# Side-chain swaps in a minibinder designed against ZapA

Target, cell division protein ZapA from Cellvibrionales: MSNETVFVKILDKEYQVACPREERQALQQSAQMLDERMKAIKNTGAVIGLERIAVMAALNLSHELLQARTTSGSSSTTDKTDLQRLSEKVERALNNLS

Starting binder, 72 residues: MSREERAREELVDILMEIFEFFPGDSEEAAFIKTPLIIAIAIVAPGASPRARKRAQRFIDFEAERIREARSS

The two are predicted to dock like this:
Amino acid sequence: MSNETVFVKILDKEYQVACPREERQALQQSAQMLDERMKAIKNTGAVIGLERIAVMAALNLSHELLQARTTSGSSSTTDKTDLQRLSEKVERALNNLS
Amino acid sequence: MSREERAREELVDILMEIFEFFPGDSEEAAFIKTPLIIAIAIVAPGASPRARKRAQRFIDFEAERIREARSS
Repeated sequence: MSNETVFVKILDKEYQVACPREERQALQQSAQMLDERMKAIKNTGAVIGLERIAVMAALNLSHELLQARTTSGSSSTTDKTDLQRLSEKVERALNNLS
Repeated sequence: MSREERAREELVDILMEIFEFFPGDSEEAAFIKTPLIIAIAIVAPGASPRARKRAQRFIDFEAERIREARSS
């Protein structure tokens, strides 16, 4: 058994990600979902740069998942508060990228 | 260390912290963990050498953990 280097394409650039061979298909599916979210963010014109777009897409997906759990009643408000706090730290760190 | 390198190091740390909000190996958790790992992989090359090594170890550890969980 071995790890495999998988190339994922995000905004027309290829990235190498090590993953188990068994997880290759799932990795490619998740990468495509992320790429679609990043393209949507890029198309707004509000967020510039691959790094900022990638971080925002992952953060937005995290919020969506927690919100879905809260709507179904399976998550606490403490988790939402902690994620919002981390989101604010993300925004401040992104502002330091120039 | 530059301002941008410091910011990227901070982003790597924050993304790792967010990753821990989704414990377990459910299909739902796996769906968000991969985007977080990819975001870390995109940011880490511009961070400090120490942060790049830490990010790579984190990514490798998560890949091995998933393999062990699914193959046992």

The site was largely helical and nonpolar. The binder's first helix lay along ZapA Leu83 to Leu97, and its second crossed ZapA Ser30 to Leu34 and Leu50 to Leu65. Its third helix reached ZapA Pro20 and Glu23.

All structures and binding effects described here were computed, not measured. Each mutant was compared with the template, the best design up to that point. Residues belong to the binder unless marked as ZapA's.

## Phe22Gln + Arg67Lys

Loop residue Phe22 rested on ZapA Ser62, Leu65 and Leu66, while Arg67 hydrogen-bonded to ZapA Asn3 and touched its Pro20. Predicted affinity was lower. Gln22 found no stable partner and Lys67 only grazed ZapA Asn3, so either lost interaction could have been responsible.

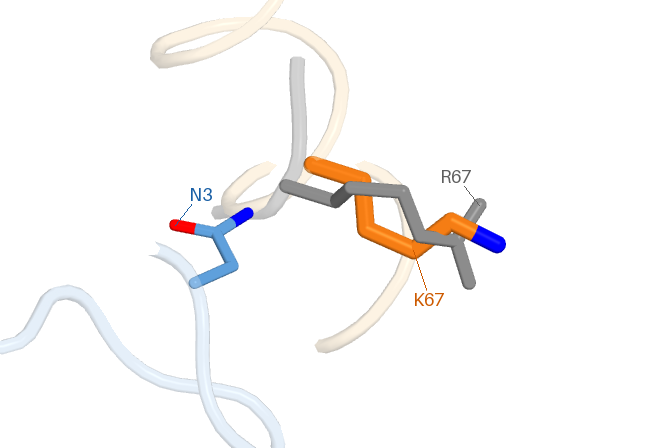
Arg67Lys beside ZapA Asn3, with the old binder overlaid on the new pose (old side chain gray, new orange, target blue). Dashes in these pictures mark polar contacts in a single prediction; the text goes by what most predictions agree on, which may be fewer bonds.

## Phe21Leu + Pro23Gly

Phe21, ending the first helix, contacted ZapA Asp82, Leu83 and Leu86; Pro23 had no lasting contact. Predicted binding improved, and this mutant became the template. Leu21 kept the same partners, Gly23 brushed ZapA Arg69, and Leu15 reached ZapA Val55. A smaller side chain or a more flexible loop may have let the helices settle better.

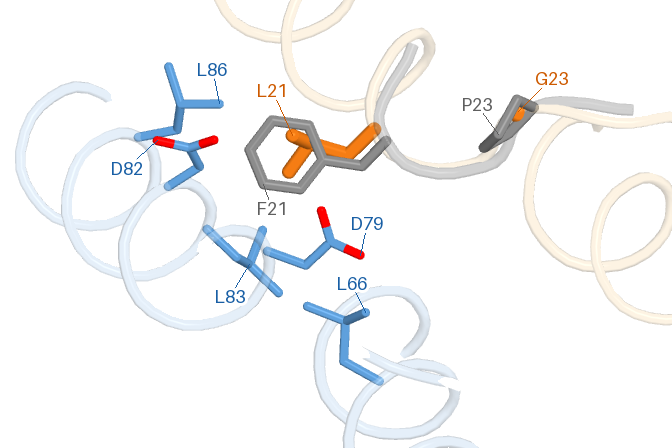
Phe21Leu + Pro23Gly with ZapA Leu66, Asp82, Leu83 and Leu86.

## Ile14Ala + Phe22Leu + Ile38Gln

Ile14 lay against ZapA Leu86, Lys89 and Val90, Phe22 against ZapA Ser62 and Leu65, and Ile38 against ZapA Ile10, Ala31 and Leu34. The mutant's predicted affinity was much lower. Although Leu22 added contacts, Ala14 scarcely reached the target and Gln38 retained only ZapA Leu34. Thinner nonpolar packing on both helices probably outweighed the gain.

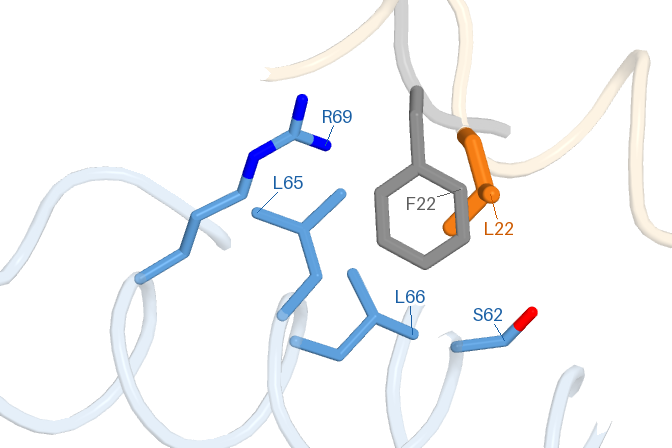
Phe22Leu with ZapA Ser62, Leu65, Leu66 and Arg69.

## Arg3Pro + Glu4Ser + Ile37Leu

Arg3 hydrogen-bonded to the backbone of ZapA Asn96, Glu4 touched ZapA Leu97, and Ile37 skimmed ZapA Val17. Predicted binding was essentially unchanged, and the template was kept. All three contacts weakened or vanished, suggesting that these peripheral positions contributed little.

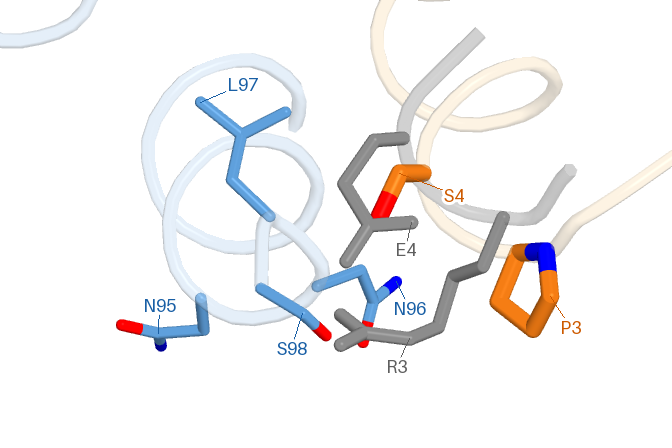
Arg3Pro + Glu4Ser near ZapA Asn96 and Leu97.

## Leu15Ile + Leu21Ala + Ile42Trp

Leu15 met ZapA Val55, Leu21 covered ZapA Asp82, Leu83 and Leu86, and Ile42 sat among ZapA Tyr15, Leu50, Glu51 and Ala54. Predicted binding was sharply reduced, and no reliable complex was modelled. Tryptophan may have overfilled its pocket while alanine left a gap, though no contacts were available to confirm this.

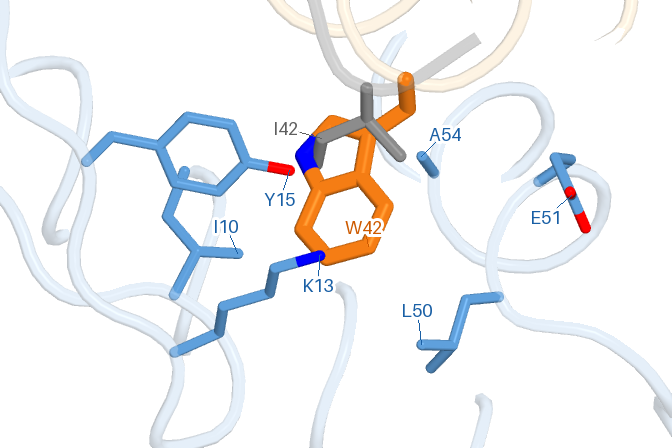
Ile42Trp with ZapA Ile10, Tyr15, Leu50, Glu51 and Ala54.

## Arg3His + Glu10Leu + Val43Ala

Arg3 bonded to ZapA Asn96, whereas Glu10 only grazed ZapA Ala93 and Val43 lightly met ZapA Glu51 and Val55. Predicted affinity was far lower, and the binder's placement became uncertain. These modest contacts did not explain the loss, especially as proline had been tolerated at position 3.

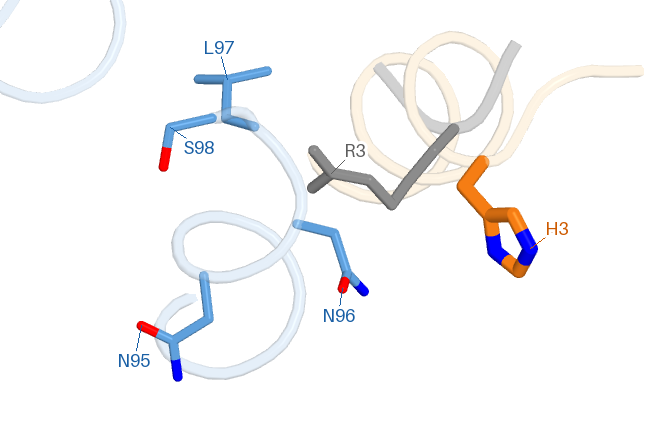
Arg3His, overlaid on the template's pose, near ZapA Asn96 and Leu97.

## Glu17Gly + Phe31Leu + Leu36Ile

Glu17 touched ZapA Leu86 and formed a salt bridge with its Lys89. Phe31 lay on ZapA Ser30 and Met33, and Leu36 skimmed ZapA Ala58 and Ser62. Together the swaps reduced predicted binding. The salt bridge disappeared, and all three new residues made only faint contact. Glycine may also have destabilized the first helix.

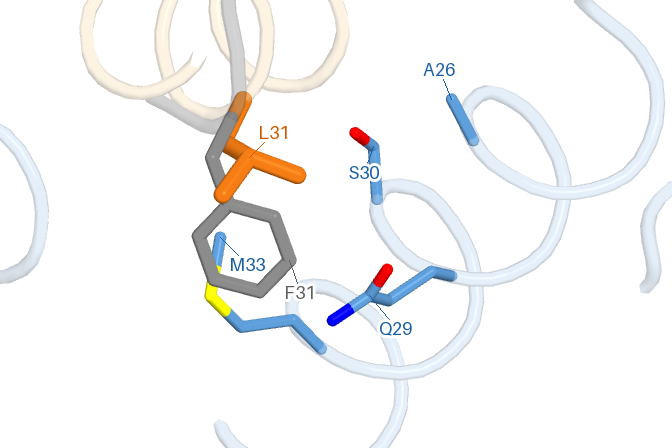
Phe31Leu with ZapA Gln29, Ser30 and Met33.

## Phe31Arg + Pro35Ala

In the second helix, Phe31 contacted ZapA Ser30 and Met33, and Pro35 contacted ZapA Leu34 and Leu61. Predicted affinity stayed about level, so neither swap was adopted. Arg31 made only glancing contacts and Ala35 lost ZapA Leu61, while Gly23 gained a backbone hydrogen bond to ZapA Arg69. The aromatic ring appeared dispensable.

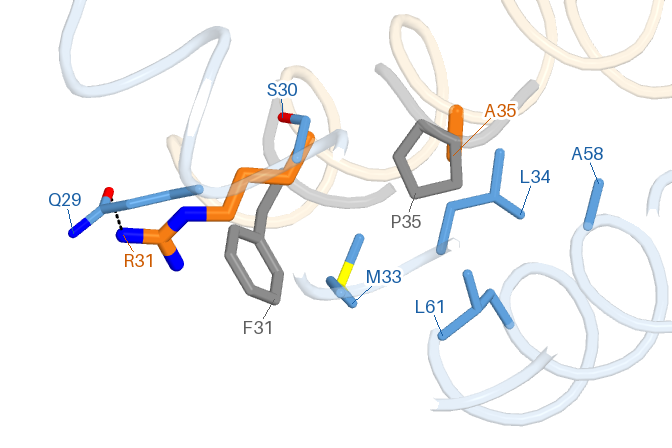
Phe31Arg + Pro35Ala with ZapA Ser30, Met33, Leu34 and Leu61.

## Phe22Tyr + Ile66Leu

Phe22 leaned on ZapA Ser62 and Leu65, and third-helix Ile66 on ZapA Pro20 and Glu23. Predicted binding was about the same, and the template stood. Tyr22 preserved the packing and hydrogen-bonded to the backbone of ZapA Ser62, but Leu66 lost ZapA Glu23. These small changes may have cancelled.

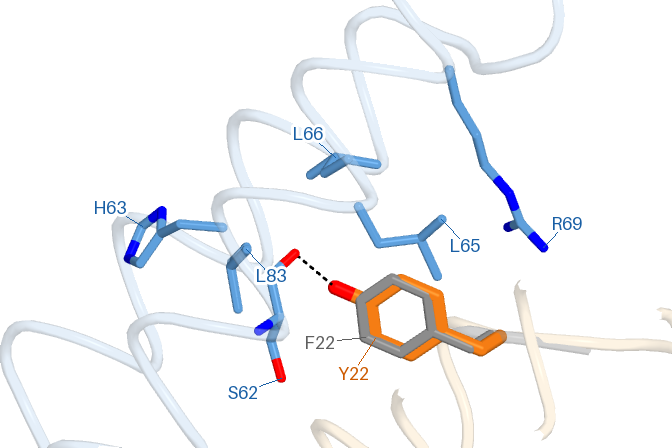
Phe22Tyr with ZapA Ser62, Leu65 and Leu66.

## Phe31Arg + Thr34Ala + Ile66Val

Phe31 covered ZapA Ser30 and Met33, Thr34 met ZapA Leu27 and Ser30, and Ile66 touched ZapA Pro20 and Glu23. Predicted affinity was higher, and all three swaps entered the template. Arg31 and Ala34 hardly engaged the target, Val66 kept both partners, and Ile38 gained ZapA Leu27. Less bulk at position 34 may have allowed closer seating, although no swap was tested alone.

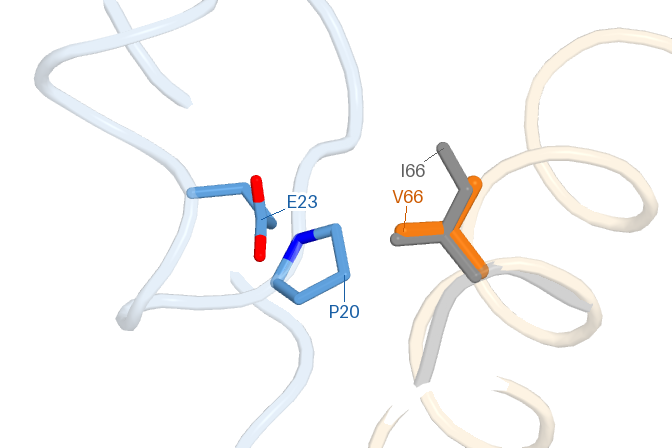
Ile66Val with ZapA Pro20 and Glu23.

## Glu4Ala + Lys53Glu

Glu4 rested on ZapA Leu97, and Lys53 had no regular partner. The pair left predicted binding effectively unchanged and was not retained. Ala4 brushed ZapA Asn96 and Leu97, while Glu53 stayed clear of the target, which probably made the charge reversal harmless.

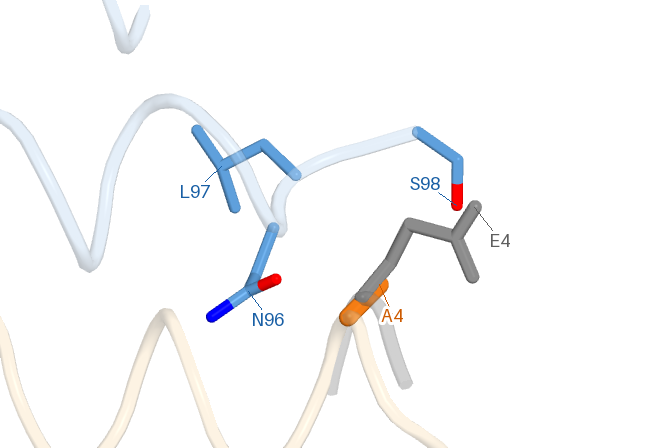
Glu4Ala near ZapA Asn96, Leu97 and Ser98.

## Leu21Tyr + Ala34Leu + Arg70Gln

Leu21 contacted ZapA Asp82 and Leu83, Ala34 skimmed ZapA Leu27 and Ser30, and Arg70 touched ZapA Glu22. Predicted binding was reduced. Tyr21 traded ZapA Leu83 for the polar Asp79, and Gln70 shifted to ZapA Pro20 and Glu23. Leu34 packed on ZapA Leu27 and Ala31 just as Ile38 lost them, suggesting that it displaced its neighbor.

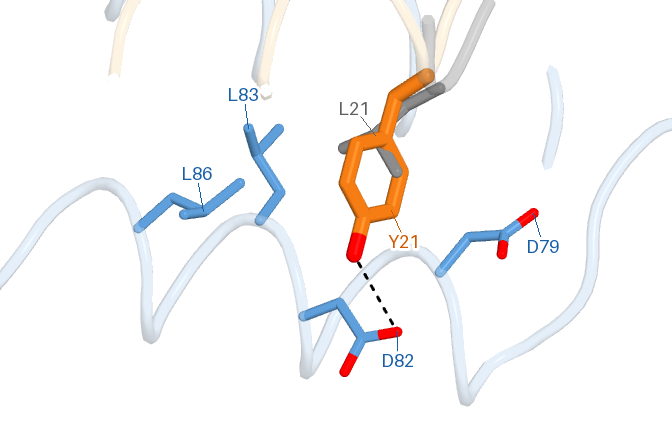
Leu21Tyr with ZapA Asp79, Asp82, Leu83 and Leu86.

## Leu11Ile + Arg31Tyr

Leu11 nestled among ZapA Val90, Ala93, Leu94 and Leu97, and Arg31 grazed ZapA Met33. This mutant had lower predicted affinity. Ile11 kept the same partners and Tyr31 packed on ZapA Met33, so the contacts offered no explanation. Isoleucine's branching near the backbone may have fitted less well.

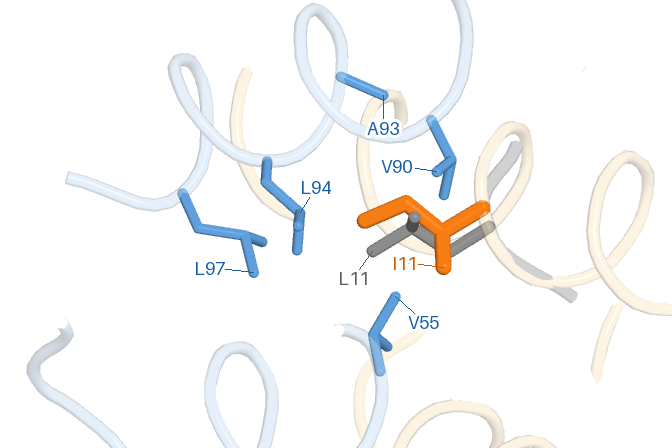
Leu11Ile with ZapA Val90, Ala93, Leu94 and Leu97.

## Ile18Met + Leu21Tyr

Ile18 lay on ZapA Leu83 and Leu86, and Leu21 on ZapA Asp82 and Leu83. Predicted binding was greatly reduced. Both positions lost ZapA Leu83, with Met18 reaching toward ZapA Leu59 and Tyr21 hydrogen-bonding to the backbone of ZapA Asp79. Arg3, Arg8 and Leu11 also lost contacts, suggesting that the longer side chains dislodged the first helix.

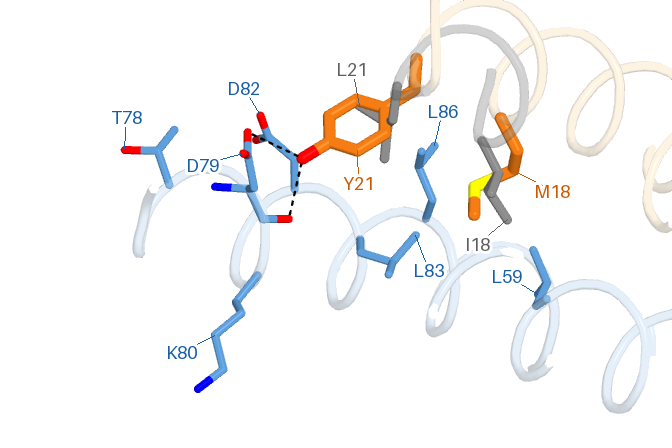
Ile18Met + Leu21Tyr with ZapA Leu59, Asp79, Leu83 and Leu86.

## Ala39Val + Ile42Val + Arg70Val

Ala39 lightly met ZapA Ala54 and Ala58, Ile42 filled the space among ZapA Ile10, Tyr15, Leu50, Glu51 and Ala54, and Arg70 touched ZapA Glu22. Predicted affinity was lower. Val39 gained contacts, but Val42 kept only ZapA Tyr15 and Leu50, and Val70 merely brushed ZapA Glu23. An underfilled pocket at position 42 was one plausible cause.

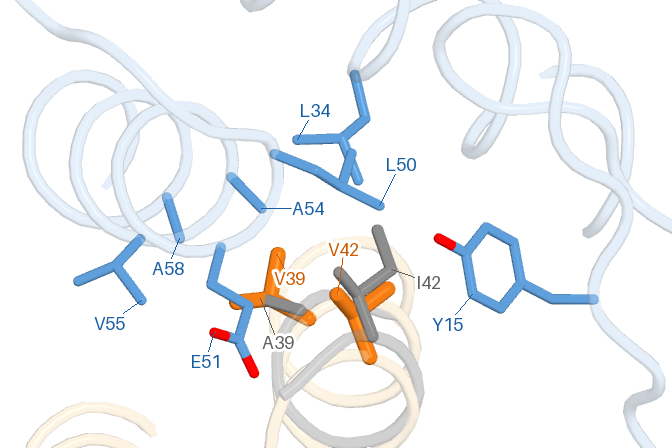
Ala39Val + Ile42Val with ZapA Tyr15, Leu50, Ala54 and Ala58.

## Phe22Tyr + Ile42Phe

Phe22 contacted ZapA Ser62, Leu65 and Leu66, and Ile42 occupied the pocket beside ZapA Tyr15. A large reduction in predicted binding followed. Tyr22 lost ZapA Leu65, Phe42 lost ZapA Glu51, and Ile32 and Pro35 each lost a ZapA leucine. Since Tyr22 had been tolerated earlier, the bulky Phe42 was the likelier cause.

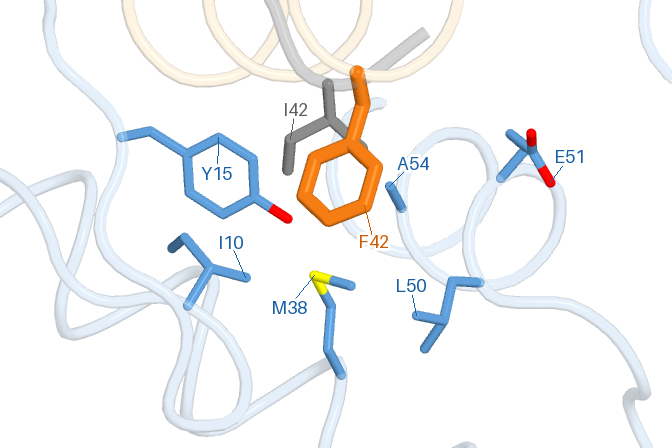
Ile42Phe with ZapA Ile10, Tyr15, Leu50, Glu51 and Ala54.

## Ile14Trp + Leu15Gly + Ala39Pro

Ile14 lay against ZapA Leu86, Lys89 and Val90, Leu15 grazed ZapA Val55, and Ala39 skimmed ZapA Ala54 and Ala58. Predicted affinity was much lower, with no dependable binding arrangement. Glycine and proline could each have disrupted a helix, and tryptophan may have crowded the interface.

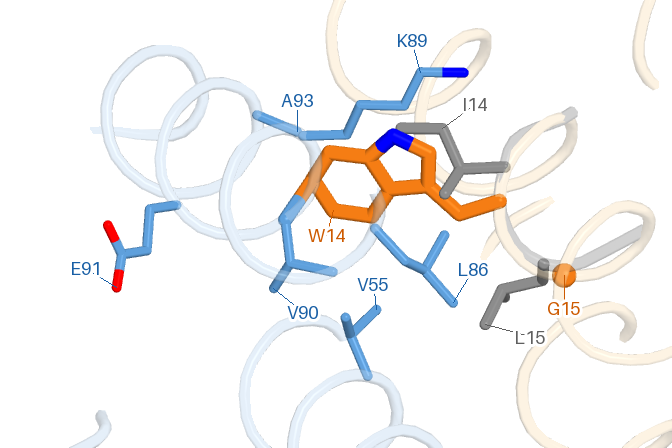
Ile14Trp + Leu15Gly with ZapA Val55, Leu86, Lys89 and Val90.

## Ile32Val + Pro35Ala

Ile32 rested on ZapA Leu61, Ser62 and Leu65, and Pro35 on ZapA Leu34 and Leu61. Predicted binding improved, and both swaps were kept. Val32 held the same partners, while Ala35 retained only ZapA Leu34. Elsewhere, Leu11 reached ZapA Val55, Glu17 formed a salt bridge with ZapA Arg85, and Gly23 hydrogen-bonded to ZapA Arg69. Smaller side chains may have allowed a closer fit, although Ala35 had brought no gain in an earlier pairing.

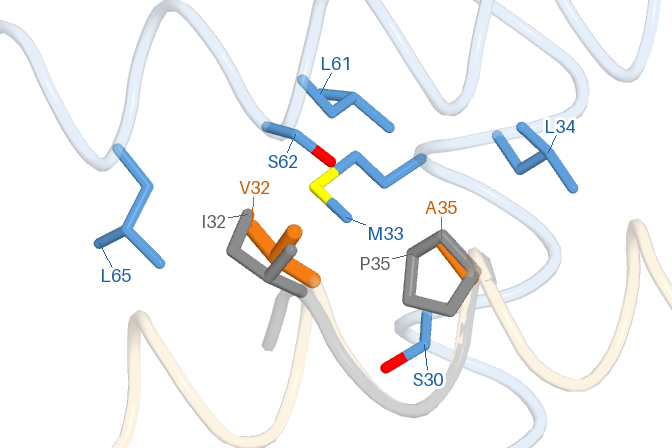
Ile32Val + Pro35Ala with ZapA Leu34, Leu61, Ser62 and Leu65.

## Final design and the preferences of ZapA

The best design combined Phe21Leu + Pro23Gly + Phe31Arg + Ile32Val + Thr34Ala + Pro35Ala + Ile66Val. Its predicted affinity was far higher than that of the starting binder, and its interface was modelled with confidence.

Final sequence: MSREERAREELVDILMEIFELFGGDSEEAARVKAALIIAIAIVAPGASPRARKRAQRFIDFEAERVREARSS

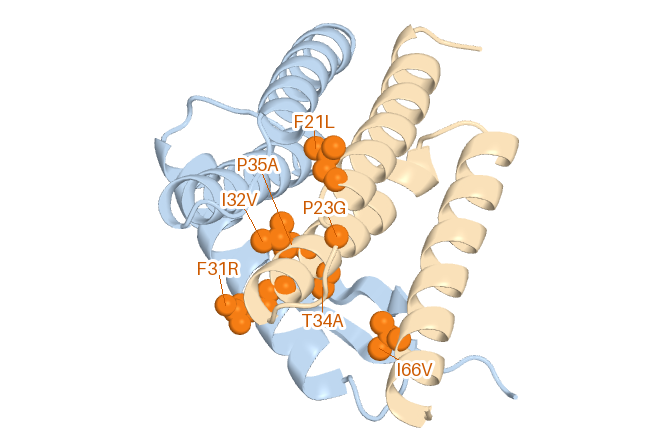
The final complex, with ZapA pale blue, the binder pale orange and side chains differing from the start as orange spheres.

Because swaps came in groups, preferences at single positions remained inferences. The predictions favored medium-sized aliphatic side chains at the core: Leu11, Ile14, Ile18 and Leu21 along ZapA Leu83 to Leu97, Ile38 against ZapA Leu27, Ala31 and Leu34, and Ile42 in the pocket beside ZapA Tyr15. An aromatic residue at position 22 and Val32 covered ZapA Ser62 and Leu65, while small residues suited positions 23, 34 and 35. Salt bridges from Arg8, Glu17 and Arg70 to ZapA Glu51, Arg85 and Glu22 bordered this core, and positions 4 and 53 tolerated change.

The predictions disfavored mutants with larger or smaller residues at positions 14 and 42, tyrosine or alanine at 21, or glutamine at 22 or 38. New glycines or prolines in the middle of the contacting helices also accompanied losses. Overall, the predictions favored trimming bulk around an intact nonpolar core over enlarging side chains to add contacts.